A nanobody against a Campylobacter DUF5666 domain-containing protein

The starting design was a 123-residue nanobody (VHH) that lay across the strands and neighbouring loops of a DUF5666 domain-containing protein from Campylobacter. All structures and binding outcomes described here were computed rather than measured.

Target, possibly a single domain of the protein: MRKIFVLISVCGAFFGGDLKLDFVSGDGLNLMINSKNYLALEKPCAGWKTGDEIEIIDGDKNAKCLEAVVLNLKTKTTCRLLCDAK

Starting nanobody: QVQLQESGGGLVQPGGSLRLSCAASGFTFSSNRMYWVRQAPEKGLEWVSTIYPGGGDTYYKDSVKGRFTVSRDNAKNTLYLQMNSLKPEDAAQYYCAKGPKGPGYGIRDLDSRGQGTQVTVSS

Predicted structure:
């Protein structure tokens, strides 16, 4: 719980990334990260699998519907995502 | 107190190379995830590269893959960015940055960054 659901500084906790991909659809277009739904913007997140370790590289935590760049630490690729307000 | 100081910027022609350095102090450099970010005039901050504490896990923005190489020397508390095949779109103020120890929202949540070093690409 503390390692997954709390935005706190924990010494040494990030050697394997911040978050895990909760879900990704087979076509790579629908994702869930931190219990929120996202849609792939521009292109599918190809090769991403549920459980992959990820890092939010660029996102505005103050935005109501976050457009974010997410890095997949396993595939070393990024995907641009838009939050799905549903 | 965390201090980061970038150097090695300059003016180069397209296709040229630069090596940026970032001298770090005031924290345990070897235990921290480090970032290169850049900002062009009137543009937002843009992620360029990330390197994890061990030095072997490196990550790059798609447009710089194959041209830029991030590295670190933990004995010298120094982060590097080797930039080859520079393009006009690479021109920016480059910053090294220390990431948070906990989960964050990427480059807008970085704990500290330096004053930057300017990279200019022109003929």
């Amino acid at each position: 719980m503390r390692k997954i659901f709390v935005l706190i500084s924990v010494c040494g906790a990030f050697f394997g990334g911040d978050l895990k991909l909760d879900f990704v659809s087979g076509d790579g277009l629908n994702l869930m990260i931190n219990s929120k739904n996202y849609l792939a913007l521009e292109k599918p997140c190809a090769g991403w699998k549920t459980g992959d370790e990820i890092e939010i590289i660029d996102g505005d935590k103050n935005a109501k519907c976050l457009e974010a760049v997410v890095l997949n630490l396993k595939t070393k690729t990024t995907c641009r995502l838009l939050c799905d307000a549903k | 107190q965390v201090q980061l100081q970038e150097s090695g910027g300059g003016l180069v022609q397209p296709g040229g190379s630069l090596r940026l350095s970032c001298a770090a102090s005031g924290f345990t450099f070897s235990s921290n995830r480090m970032y290169w970010v850049r900002q062009a005039p009137e543009k937002g901050l843009e992620w360029v590269s990330t390197i994890y504490p061990g030095g072997g896990d490196t990550y790059y923005k798609d447009s710089v893959k194959g041209r830029f190489t991030v590295s670190r020397d933990n004995a010298k508390n120094t982060l590097y960015l080797q930039m080859n095949s520079l393009k006009p779109e690479d021109a920016a103020q480059y910053y090294c940055a220390k990431g948070p120890k906990g989960p964050g929202y990427g480059i807008r949540d970085l704990d500290s960054r330096g004053q930057g070093t300017q990279v200019t690409v022109s003929s």

Numbering runs sequentially along each chain and follows no antibody scheme. In the starting model, the binder's Arg33 in CDR1 formed salt bridges with target Asp18 and Glu55, and that glutamate also accepted hydrogen bonds from binder Tyr35 and Tyr52. Framework Trp47 lay against target Ile57, Leu71 and Thr78. In CDR2, Tyr52 and Pro53 met target Phe15, Tyr52 also reached target Leu73, and Tyr59 covered target Leu71, Leu73 and Lys76. Framework Lys65 hydrogen-bonded to the backbone of that same lysine.

In CDR3, Ile107 made a main-chain hydrogen bond with target Ile57 and rested against target Asp58. Binder Arg108 paired with Asp58 while lying over target Gly59, and binder Asp109 paired with target Lys61. Each variant was built on, and compared with, the best design so far, called the reference.

Arg33Asn + Tyr105Leu was flagged as probably binding far more loosely than the starting design. Binder Arg33 had bridged target Asp18 and Glu55, whereas Tyr105 only grazed target Ile56 and Lys61. The variant could not be placed on the target reliably, so there were no new contacts to read. A short, neutral asparagine cannot replace those salt bridges, which makes it the likelier culprit, though the two mutations were not separated.

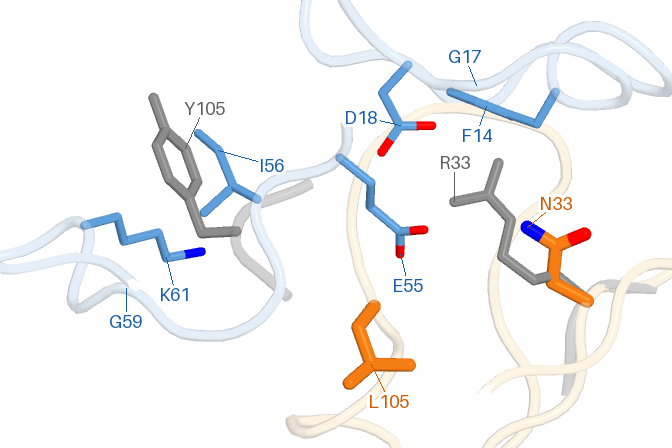
Arg33Asn + Tyr105Leu laid onto the earlier pose, with old side chains in gray, new ones in orange and target residues, including Asp18, Glu55, Ile56 and Lys61, in blue. Each close-up shows one of several predicted models, with close polar atoms joined by dashes; the discussion ignores those that don't recur across predictions.

Against the reference, Arg108Tyr was predicted to leave the nanobody a much poorer binder. The arginine had formed a salt bridge with target Asp58, and with tyrosine no dependable pose emerged. An aromatic ring might still lie over target Gly59, but it offers the aspartate no countercharge.

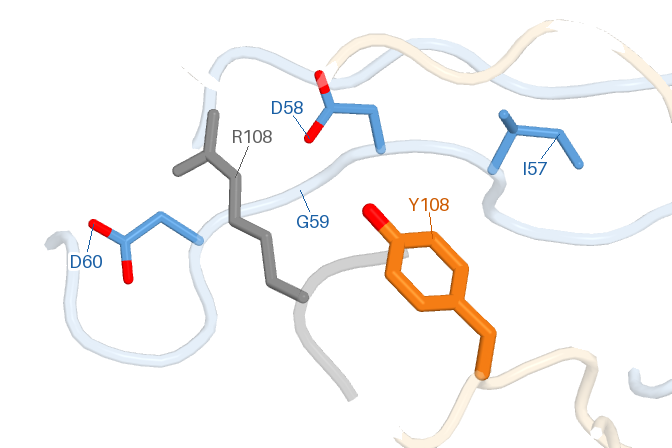
Arg108Tyr laid onto the earlier pose, beside target Ile57, Asp58, Gly59 and Asp60.

Gly106Met made for a far worse predicted binder of the target. Binder Gly106 had sat in light contact with target Ile56, Ile57 and Asp58, and the methionine variant found no well-defined position. Where backbones approach this closely, there may be no room for a side chain, or the loop may need a conformation that only glycine adopts easily.

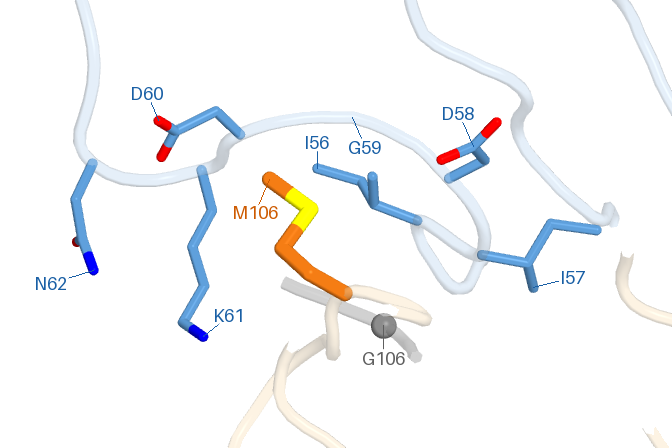
Gly106Met with the target stretch from Ile56 to Asn62.

The Ile107Arg + Asp109Met variant, set against the reference, was modelled as a much weaker binder. It put a charge where binder Ile107 had lain along target Ile57 and Asp58, and it removed the carboxylate paired with target Lys61. No trustworthy complex resulted. Arginine could in principle keep the main-chain hydrogen bond, but a beta-branched isoleucine may hold that backbone in shape better. Either mutation could have been responsible.

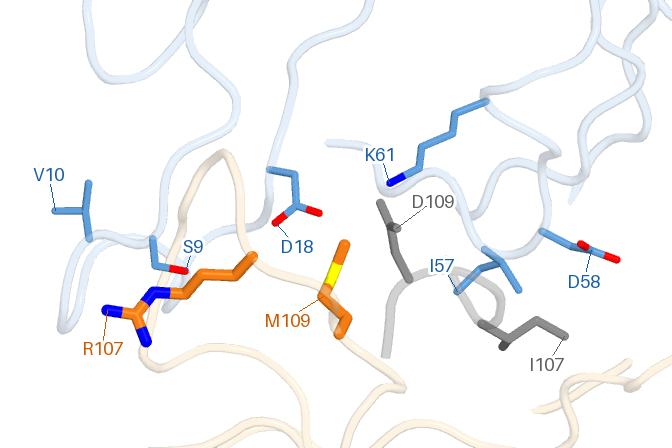
Ile107Arg + Asp109Met laid onto the earlier pose, with target residues including Asp18, Ile57, Asp58 and Lys61.

Relative to the reference, Arg108Glu was predicted to strongly disfavor complex formation. The salt bridge to target Asp58 was no longer possible, and the binding mode became uncertain. In the old pose the glutamate would face that aspartate, with target Asp60 nearby, so repulsion probably compounded the loss of the positive charge.

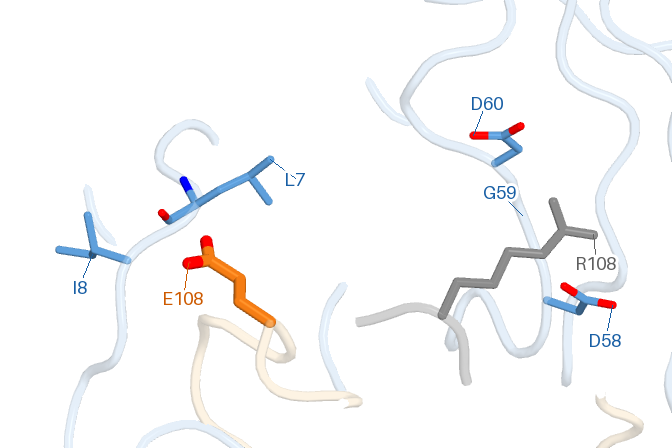
Arg108Glu laid onto the earlier pose, near target Asp58, Gly59 and Asp60.

Tyr59Arg + Tyr105Glu came out with far looser predicted binding than the reference. Binder Tyr59 had spread its ring over target Leu71, Leu73 and Lys76, while Tyr105 was only marginally engaged. The variant gave no pose worth interpreting. Arginine seems a poor match for leucines flanked by a lysine, although the glutamate may have contributed too.

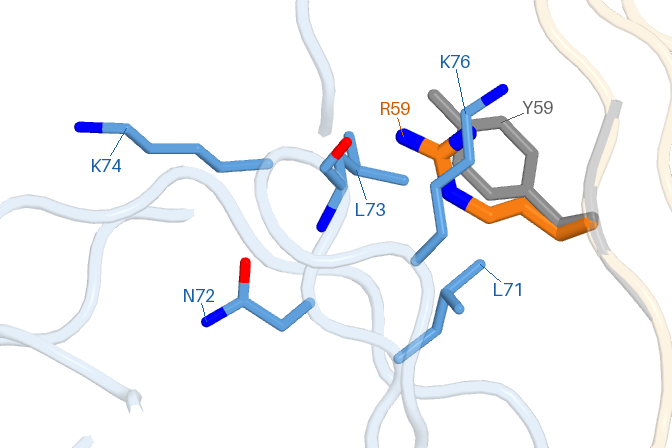
Tyr59Arg laid onto the earlier pose, with target residues including Leu71, Leu73 and Lys76.

Against the reference, Leu110Phe was predicted to leave the nanobody a better binder. Neither leucine nor phenylalanine at this CDR3 position made lasting contact with the target. The pose shifted, however, and binder Tyr105 came to rest against target Gly59 and Leu66. The effect therefore looked indirect, perhaps because the larger ring supported the loop differently from within the nanobody. The mutation was carried forward in the new reference.

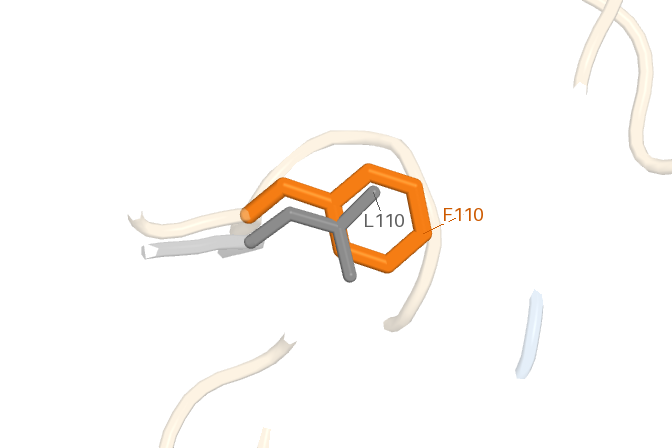
Leu110Phe, with no target residue close enough to be drawn.

Asp109Ser, added to that design, made for a worse binder in the prediction. The aspartate had formed a salt bridge with target Lys61, whereas serine made no persistent contact. Binder Tyr105 also lost its main-chain hydrogen bond with target Gly59 and its packing against Gly59 and Leu66. In this setting, the charge pair seemed to help hold CDR3 against the target loop, and the aspartate stayed.

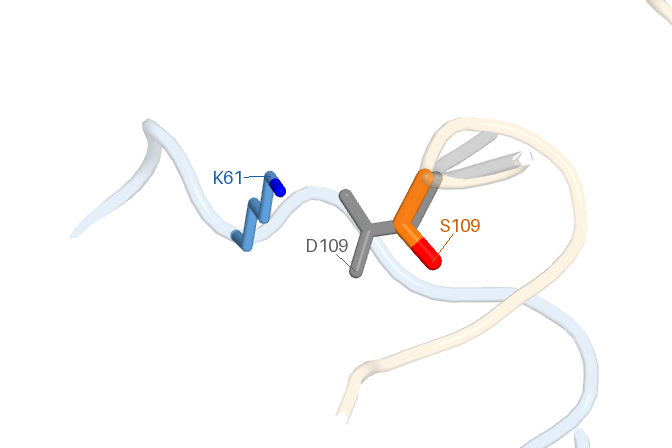
Asp109Ser beside target Lys61.

The Tyr52Arg + Arg108Trp variant was computed to be a far weaker binder than the reference. Binder Tyr52 had hydrogen-bonded to target Glu55 and leaned on Leu73, while binder Arg108 had paired with target Asp58. No reliable arrangement of the two proteins remained. An arginine at position 52 might look attractive so near a glutamate, but its own effect could not be told apart from that of the tryptophan.

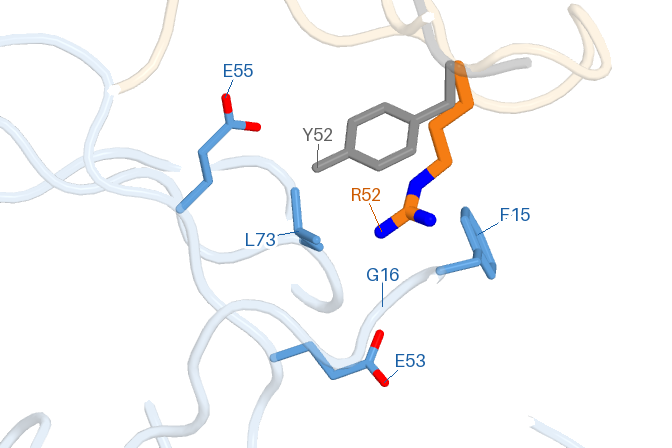
Tyr52Arg laid onto the earlier pose, near target Phe15, Glu53, Glu55 and Leu73.

Relative to the reference, Arg108Trp alone was expected to disfavor complex formation heavily. It too lacked a credible pose, so this mutation sufficed for a large loss without any change at binder position 52. Tyrosine, glutamate and tryptophan had now all fared badly in place of Arg108, most simply because none supplies a positive charge to target Asp58.

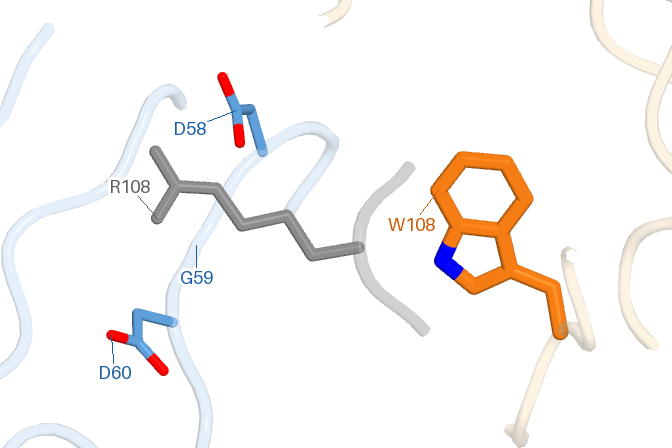
Arg108Trp laid onto the earlier pose, beside target Asp58, Gly59 and Asp60.

Gly104Met was flagged in the modelling as much looser than the reference. The glycine had brushed target Ile56, and the methionine did little more, skimming target Leu19 and Ile56. Binder Pro103 picked up packing against Leu19, but binder Tyr105 lost its main-chain bond to target Gly59 and its contacts with Gly59 and Leu66. The added bulk apparently rearranged the loop at a cost the new contact did not repay.

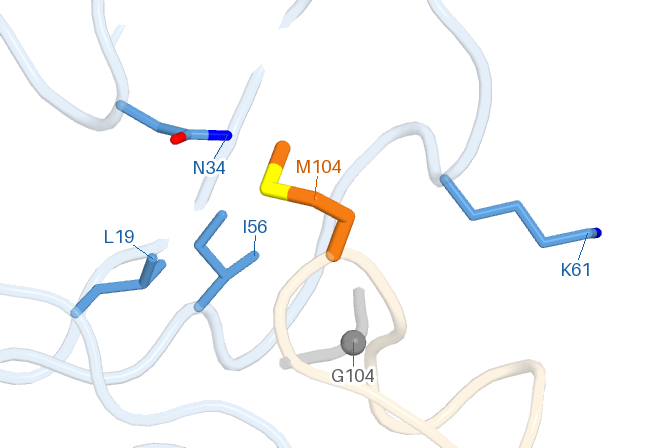
Gly104Met with target Leu19, Asn34, Ile56 and Lys61.

Against the reference, Tyr59Asp was predicted to leave a far poorer binder. The tyrosine had covered target Leu71, Leu73 and Lys76, and in this reference it also hydrogen-bonded to the Leu73 backbone. With aspartate, the nanobody could not be positioned with any certainty. Any attraction to the lysine presumably failed to offset putting a small, charged group on a hydrophobic patch.

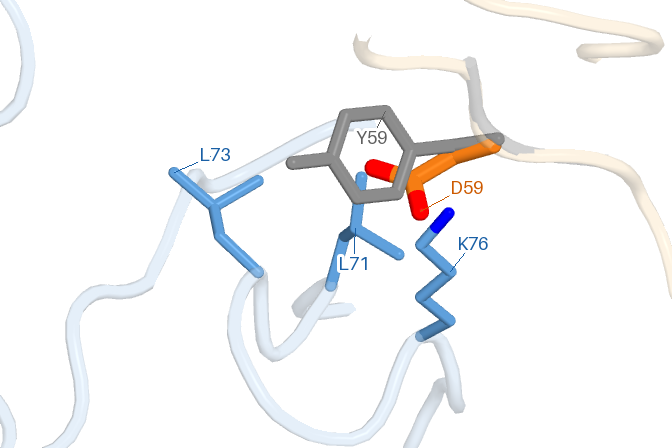
Tyr59Asp laid onto the earlier pose, against target Leu71, Leu73 and Lys76.

Gly102Glu made for a far better predicted binder of the target. The glycine had scarcely reached target Asp18, but the glutamate formed a salt bridge with target Lys61, and the pose shifted. Binder Gly104 gained a main-chain hydrogen bond with that lysine, Tyr105 gained a hydrogen bond to target Asn62, and Arg108 added packing against target Asp58. In exchange, binder Tyr59 lost its hydrogen bond to target Leu73, and Tyr105 no longer lay against target Gly59 and Leu66. The new charge pair plausibly anchored CDR3 in a better fit along the target loop. This design, carrying Gly102Glu and Leu110Phe, became the reference.

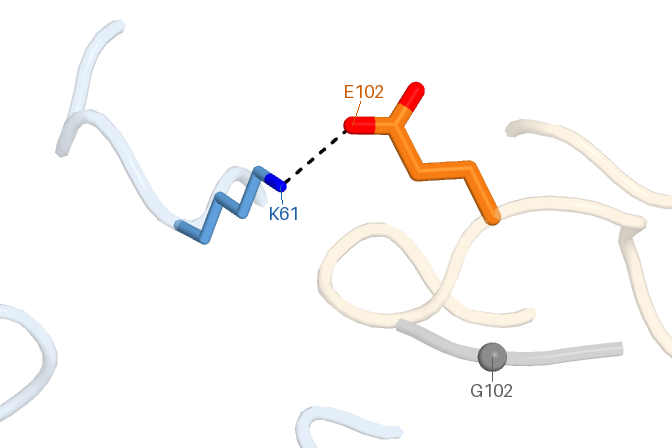
Gly102Glu beside target Lys61, with the old binder laid onto the new pose.

The Phe29Val + Asp109Ser variant, set against that reference, was modelled as a stronger binder. Neither position 29 in CDR1 nor position 109 in CDR3 held a stable target contact before or after. The only change at the interface was the loss of the main-chain bond between binder Tyr105 and target Gly59, so the contacts did not explain the gain, and neither mutation could be credited alone. Asp109Ser had been unfavorable earlier, when the aspartate was paired with target Lys61. With Glu102 now in that role, the aspartate had probably become dispensable. Both mutations were kept.

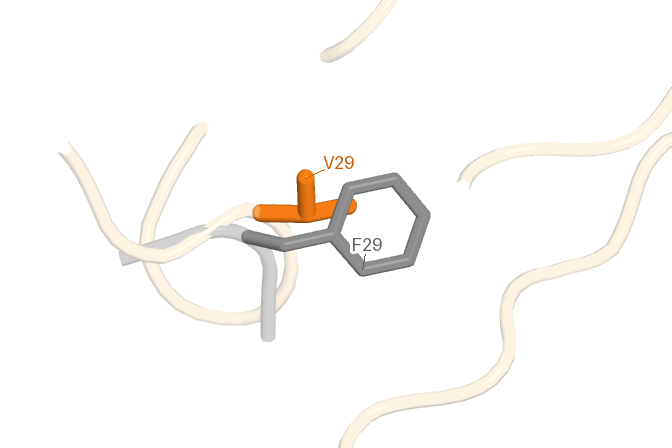
Phe29Val, with no target residue near enough to be shown.

Relative to the updated reference, Tyr52His was predicted to disfavor complex formation. Histidine kept the packing against target Leu73 but lost the hydrogen bond to target Glu55, and binder Pro103 moved its contact from target Asp18 to Gly17. The shorter side chain probably could not reach the carboxylate as the tyrosine hydroxyl had.

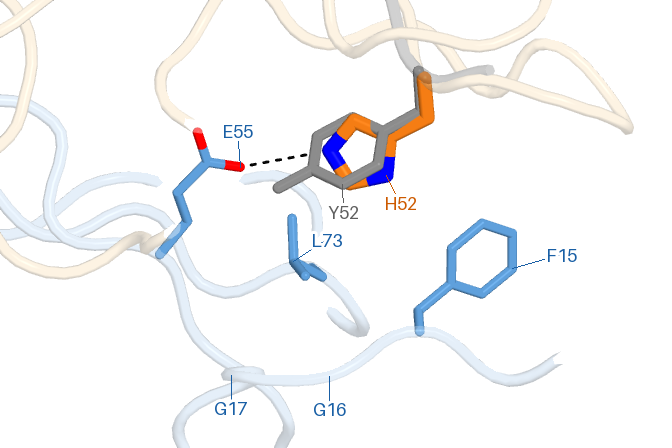
Tyr52His with target Phe15, Gly16, Gly17, Glu55 and Leu73.

Arg33Phe was computed to bind far more loosely than the reference. Binder Arg33 had still been bridging target Asp18 and Glu55, and no convincing complex formed with phenylalanine. A nonpolar ring would crowd those carboxylates without compensating their charge. This single mutation also supported the earlier suspicion about Arg33Asn.

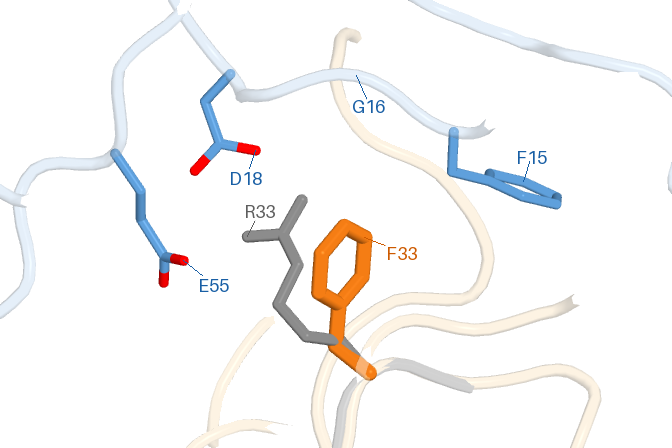
Arg33Phe laid onto the earlier pose, among target Phe15, Gly16, Asp18 and Glu55.

The best design overall was Phe29Val + Gly102Glu + Asp109Ser + Leu110Phe. It was predicted to bind far better than the starting nanobody, and its interface was modelled with confidence.

Final nanobody: QVQLQESGGGLVQPGGSLRLSCAASGFTVSSNRMYWVRQAPEKGLEWVSTIYPGGGDTYYKDSVKGRFTVSRDNAKNTLYLQMNSLKPEDAAQYYCAKGPKEPGYGIRSFDSRGQGTQVTVSS

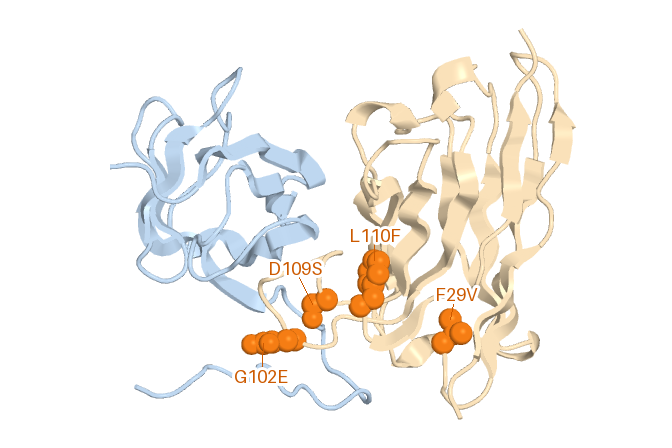
The whole final complex, with the target in pale blue, the binder in pale orange and the side chains that differ from the start as orange spheres.

For this target, the predictions favor a binder that meets its charges in the right places: arginine at position 33 for target Asp18 and Glu55, arginine at 108 for target Asp58, and glutamate at 102 for target Lys61. Around these they favor aromatic residues, with binder Tyr52 reaching target Glu55 through its hydroxyl and Tyr59 covering target Leu71, Leu73 and Lys76. Binder Tyr35, Trp47 and Lys65 also held contacts in the final model, though they were never varied.

The predictions also favor a CDR3 that can lie close along the target backbone, with binder Gly104, Gly106 and Ile107 making main-chain hydrogen bonds to target Lys61, Ile56 and Ile57, respectively. Phenylalanine at binder position 110 appears to help without engaging the target itself. The changes to avoid are removing either arginine, putting bulk on those glycines, shortening Tyr52, replacing Tyr59 with a charged residue, and leaving target Lys61 without an acidic partner.